# Mutating a minibinder against a Pseudomonas DUF192 domain-containing protein

The target was a DUF192 domain-containing protein from Pseudomonas.

Target sequence: MKHSALLSVALGLASNMALAQLPECRVVFPSDQARDLPLAATPDARTIGLSGRDDVGDGMLFAWPHDGLRELWMKDTRVALSAAFIDNGGTVRKLVDMRPFSLQRHASDEPVRYIIEVARGEFAGLGVVVGSRVNIDCDYAEG

Starting minibinder: MEKKYRVSVPIPGGIFVFFTILTESDLDNPEVVKKLKREIKDAFGDLAEEGYEAVKKELKRLIQ

Predicted starting complex, target first:
Amino acid sequence: MKHSALLSVALGLASNMALAQLPECRVVFPSDQARDLPLAATPDARTIGLSGRDDVGDGMLFAWPHDGLRELWMKDTRVALSAAFIDNGGTVRKLVDMRPFSLQRHASDEPVRYIIEVARGEFAGLGVVVGSRVNIDCDYAEG
Amino acid sequence: MEKKYRVSVPIPGGIFVFFTILTESDLDNPEVVKKLKREIKDAFGDLAEEGYEAVKKELKRLIQ
């Protein structure tokens, strides 16, 4: 199936295939480490996120068309995550650690355009703190 | 000095909660409503109509 619009047809059927079908963005962290992260840029892709997964992999990038207030929780997420709330210019505005299955709401304090999720605690090794710049390149060259 | 309300409405089946800040008069402002509906469409996708109604209901609850 070549570039089919059937990247993710059902939550319970094709989680791994849907993730493999997402475009990727190159993210360069303050440590100069780079990751190619799956991009969740549509409502459907963002809804799925990393929920139901046993493994975080390198993480996931969530994107919106514009800056806005964002809020998330871990209601159906079984892996421990950290999230970075990032504005349109690539500046990290907030960092949170999130417990599996928690109903705690984590809201941006100001408009942001991106959220990066990684395995809990990984941002320290990537050099990410509040105020850090992260380079996000979503030119969609791979798809 | 109009009071601002933090309006949060869970997006069904997902990890995101739609979150915005509204005043009581914002729903009477056509430009604010236009922007709000766009944001709701971006968040809720095909459930945008239900999302907008849920946002209005939640704002009303917070005001009361």

Every structure and outcome here came from computational prediction, and none was measured in an experiment.

## Trial 1: G14H+F16L

Both mutations fell in a binder loop. The backbone of G14 hydrogen-bonded to target W73, while F16 packed against target R46, F62, W64, L72 and I115. The variant was predicted to bind far worse than the starting design, which remained the incumbent. It had no reliable bound pose, so contacts could not explain the loss, and neither mutation could be blamed alone.

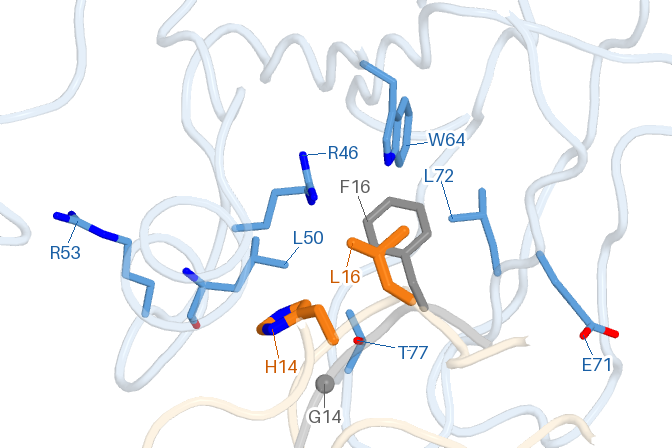
G14H and F16L, with old side chains in gray, new ones in orange, and target residues including R46, W64 and L72 in blue. Here and below, any dashes link polar atoms that lie close in one sampled model; the description keeps to bonds found in a majority of the models.

## Trial 2: F16Y+T20W

This trial added a hydroxyl to binder F16, in its largely hydrophobic site, and enlarged T20, a second-strand residue that only grazed target L69. When evaluated, the variant had far weaker predicted binding than the incumbent. It could not be placed confidently on the target, leaving the cause open.

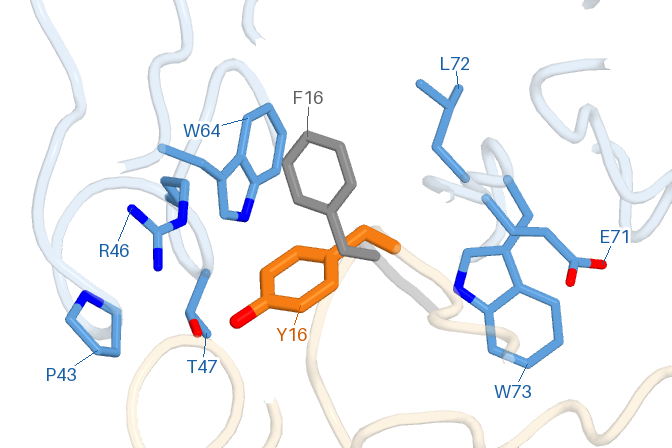
F16Y near target R46, W64 and L72, with the variant laid onto the earlier design's pose.

## Trial 3: P10D

Binder P10, on the first strand, rested against target W73. Predicted affinity after P10D stood below the incumbent's. No dependable pose emerged, though a carboxylate would plausibly be a poorer neighbor for tryptophan than the nonpolar proline ring.

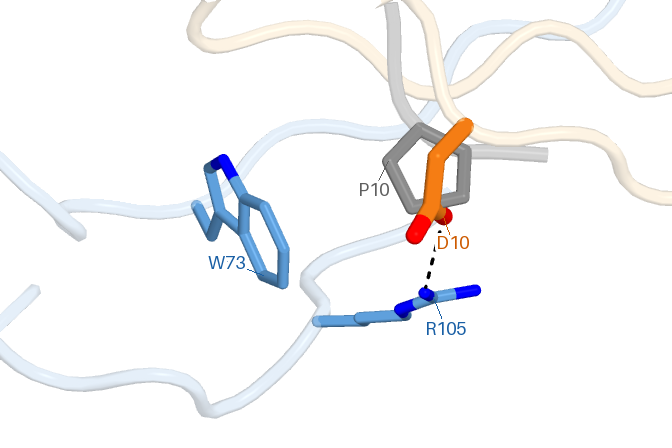
P10D with target W73 and R105.

## Trial 4: V17L+F19P

On the binder's second strand, V17 paired backbone to backbone with target E71 and packed against E71, W73 and R105. Binder F19 lay against target L69, R70, E71 and A107. The prediction marked V17L+F19P as a far worse binder, and its pose was uncertain. Proline lacks an amide hydrogen and may have disrupted the strand, but its effect was not separated from that of V17L.

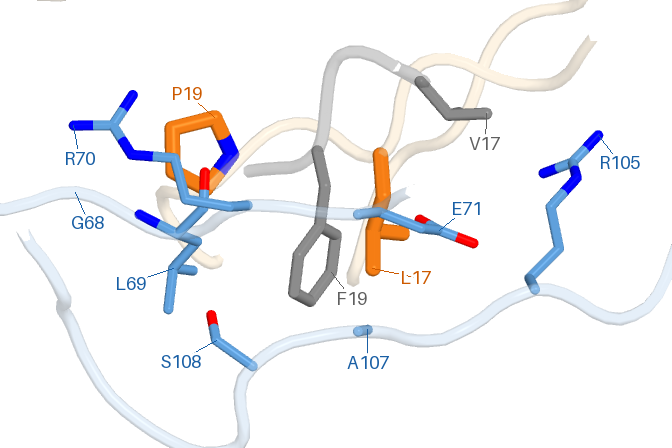
V17L and F19P near target L69, E71 and R105, with the variant laid onto the earlier design's pose.

## Trial 5: V17F+F19V

Here the same two binder residues traded side chains, moving the aromatic ring from beside target L69 to beside target W73 and R105. The swap greatly improved predicted binding, and the variant became the incumbent.

F17 kept the valine's backbone pairing and packing and also reached target L72, while V19 touched only target L69. Binder R6 gained a salt bridge to target E71, and binder D42 lost its hydrogen bond to target R46 and its packing against P65. The ring may have filled space better at position 17, although the gain belonged to the pair.

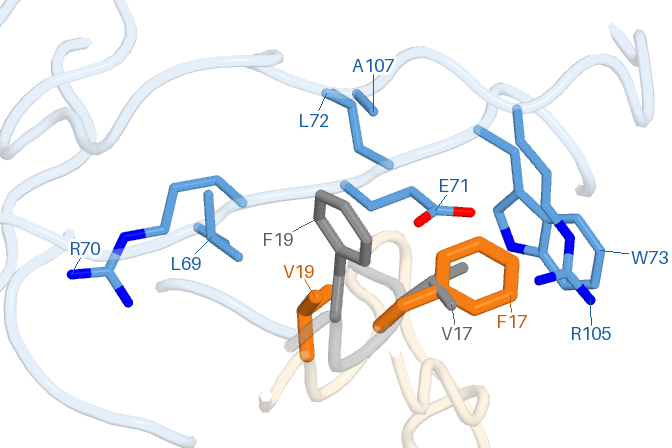
V17F and F19V with target L69, E71, L72, W73 and R105.

## Trial 6: G14P

Binder G14, whose backbone bonded to target W73, became proline. Given G14P, the variant was expected to roughly equal the incumbent in binding, and it was not kept.

P14 preserved that bond and touched target T47 and D76. Binder D42 regained its earlier contacts and V19 reached target E71, but binder I15 lost target F62. The loop apparently accommodated a compact ring without profiting from it.

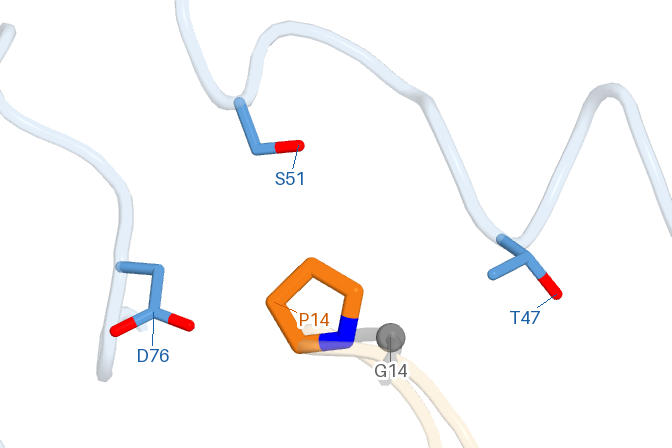
G14P with target T47, S51 and D76.

## Trial 7: F16V+D42Q

Binder F16 sat among target R46, F62, W64, L72 and I115, while D42, on the binder's first helix, only brushed target P43 and R46. The variant was predicted to bind about as well as the incumbent, which stayed.

V16 touched just target R46 and T47, and Q42 skimmed target P43. Meanwhile, binder R6 gained hydrogen bonds to the target backbone at R70 and S108, and the backbone of binder S8 bonded to target R105. These may have offset the lost packing.

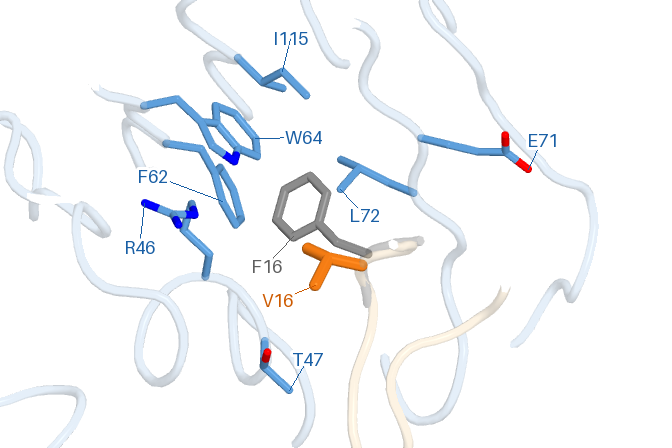
F16V with target R46, T47, F62, W64 and L72.

## Trial 8: G14F

This mutation put an aromatic ring on binder G14, which had offered only its backbone bond to target W73. Evaluation predicted weaker binding than the incumbent's. F14 kept the bond and added packing against target T47, so the contacts did not explain the drop. Bulk may have strained the loop.

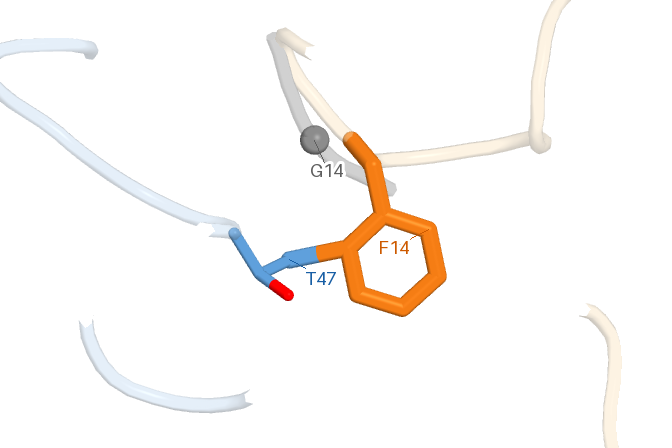
G14F beside target T47.

## Trial 9: G14L

The same glycine, bonded to target W73, next became leucine. Computed affinity after G14L fell below the incumbent's. L14 leaned on target T47 and lost the W73 bond. Since phenylalanine had suffered with that bond intact, a poor fit for larger side chains seemed the likelier shared cause.

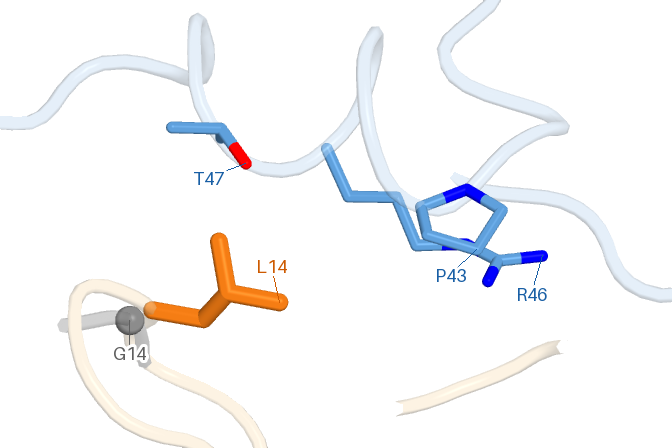
G14L with target P43, R46 and T47.

## Trial 10: S8W+V19R

Binder S8, on the first strand, hydrogen-bonded to target E71, and binder V19 touched target L69. S8W+V19R came out as a far worse predicted binder, with no trustworthy pose. Replacing a small polar group with tryptophan, or putting a charge beside leucine, could each have been costly.

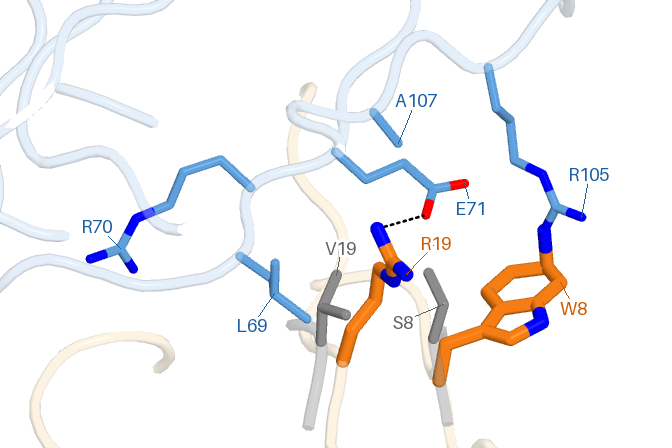
S8W and V19R with target L69, E71 and R105.

## Trial 11: S8D

This time binder S8, the hydrogen-bond partner of target E71, became aspartate. S8D improved predicted binding and joined V17F+F19V in the incumbent.

D8 formed a salt bridge with target R105, which probably outweighed the repulsion from nearby E71. Binder D42 also recovered its backbone bond to target R46 and its packing against P65, so some benefit may have arisen away from the mutation.

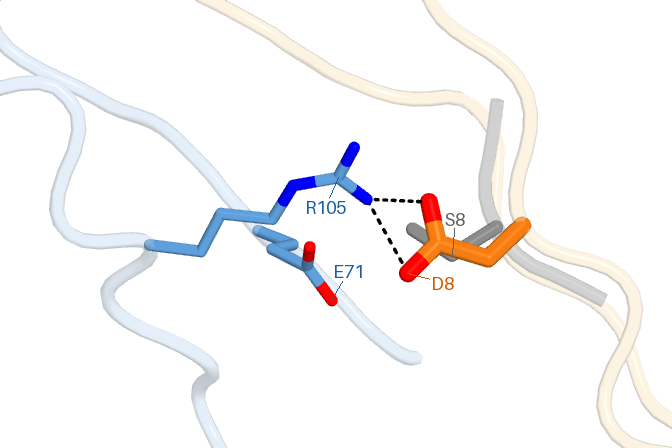
S8D with target E71 and R105.

## Trial 12: A43D

Binder A43, on the first helix, made only glancing contact with target P43 and R46. With A43D, the variant was expected to bind about as well as the incumbent, and it was not carried forward.

D43 hydrogen-bonded to target W64 and formed a salt bridge with target R46, while binder D42 lost its own bridge to that arginine. One acid seemed simply to have taken over from the other.

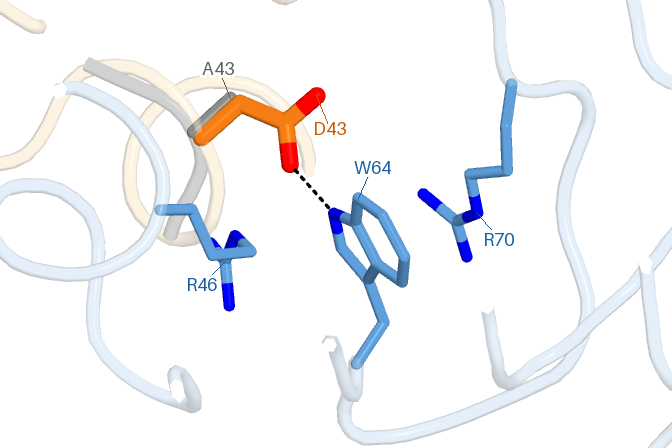
A43D with target R46, W64 and R70.

## Trial 13: A43Y

The same alanine, at the fringe of target P43 and R46, became tyrosine. The A43Y variant was predicted to bind worse than the incumbent. Y43 hydrogen-bonded to target W64 and R70 and packed against W64. Those added contacts did not account for the loss, though fitting in a large ring may have carried a cost.

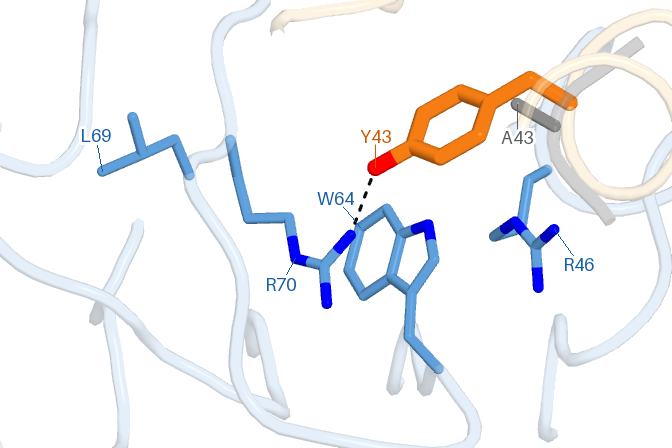
A43Y with target R46, W64, L69 and R70.

## Trial 14: D42W

In the incumbent, binder D42 held target R46 through a salt bridge and a backbone hydrogen bond, and rested against target P65. Once evaluated, D42W showed far weaker predicted binding.

W42 kept the backbone bond and P65 contact and reached target H66, but could not form the salt bridge. Lost charge, added bulk or both were plausible causes. Neutral glutamine had been tolerated alongside F16V, but in an incumbent that lacked this bridge.

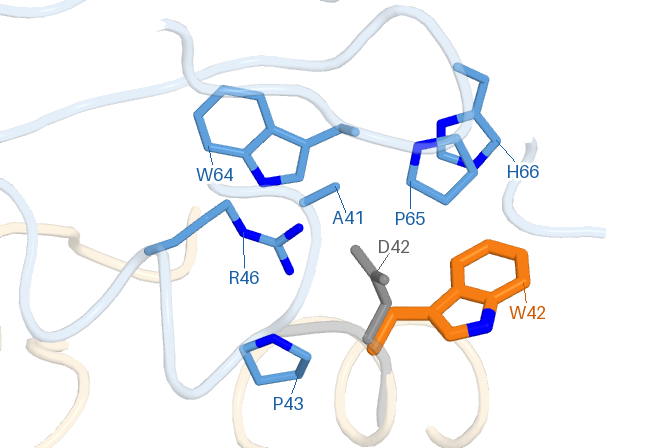
D42W with target R46, P65 and H66.

## Trial 15: G14D

Aspartate replaced binder G14, the loop's backbone partner for target W73. Modelled affinity after G14D stood far below the incumbent's.

D14 touched and hydrogen-bonded to target T47, but the W73 bond disappeared, as did binder D42's contacts with target R46 and P65. A poor fit in the loop may have shifted the helix as well.

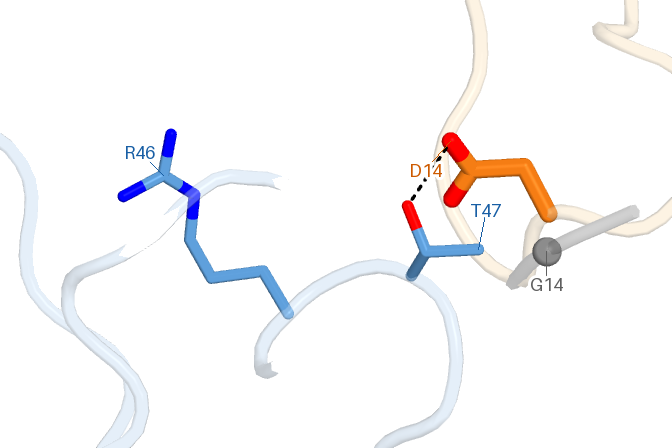
G14D with target R46 and T47.

## Trial 16: F16Y+D42W

This trial changed both binder F16, nestled by target F62 and W64, and binder D42, which engaged target R46 and P65. The prediction rated the pair a far worse binder than the incumbent.

Y16 retained all of phenylalanine's packing partners, whereas W42 touched only target P43. D42W alone had already caused a large drop, so this said little about the tyrosine.

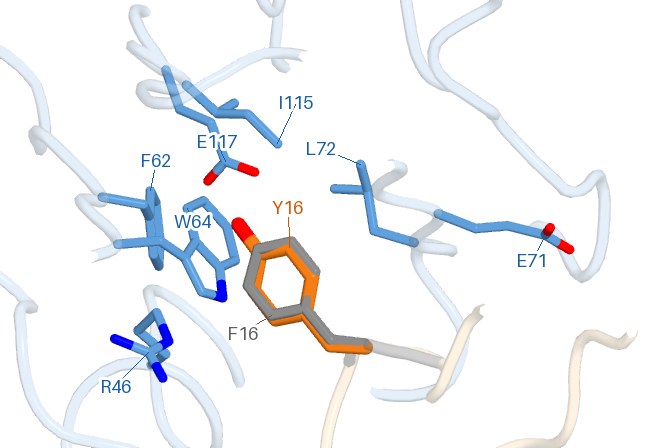
F16Y with target R46, F62, W64, L72 and I115.

## Trial 17: F17L

Binder F17 paired with the backbone of target E71 and packed against E71, L72, W73 and R105. F17L greatly weakened predicted binding relative to the incumbent.

L17 kept the same partners, and binder P10 gained contact with target W73, so the contacts alone gave no explanation. A flat aromatic face probably suited the target's tryptophan and arginine better than a branched aliphatic chain did.

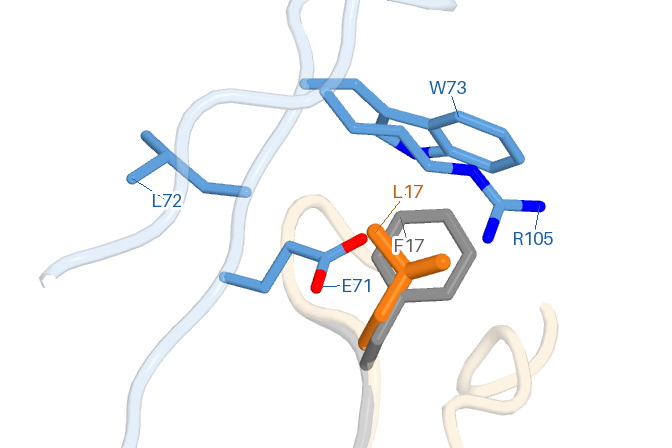
F17L with target E71, L72, W73 and R105.

## The final design: S8D+V17F+F19V

The best design was the incumbent from trial 11, with a confidently modelled interface and far better predicted binding than the start.

Final sequence: MEKKYRVDVPIPGGIFFFVTILTESDLDNPEVVKKLKREIKDAFGDLAEEGYEAVKKELKRLIQ

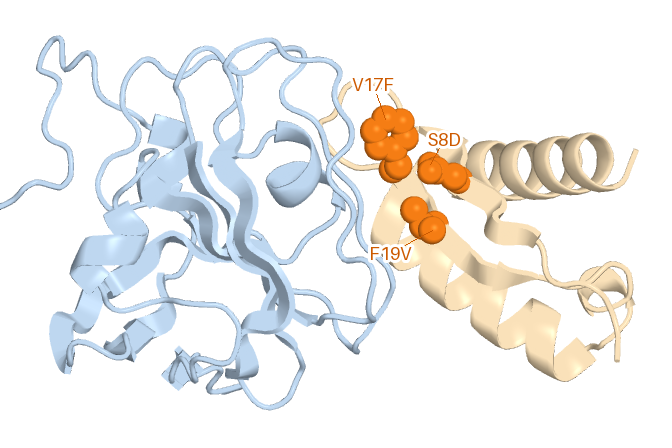
The whole final complex, with the target in pale blue, the binder in pale orange and the side chains changed by S8D+V17F+F19V as orange spheres.

## What this target wants from a binder

The predictions favored backbone pairing from binder I15 to target T47 and W73, and from binder position 17 to target E71. They preferred phenylalanine at 17, against target L72, W73 and R105, with the binder's nonpolar V19 and I21 covering target L69. Binder F16 occupied the patch around target F62 and W64, although valine was tolerated there together with D42Q.

Around that core, the favored design matched charges: binder R6 with target E71, D8 with target R105, and D42 with target R46. Binder position 14 did best as glycine or proline.

The predictions argued against phenylalanine, leucine or aspartate at binder position 14, aspartate at 10, leucine at 17, and large aromatics at 42 or 43. Tryptophan at 8 and proline or arginine at 19 were suspect too, but were tried only in pairs. Additional contacts were not enough by themselves, since several variants gained them while predicted binding stayed level or fell.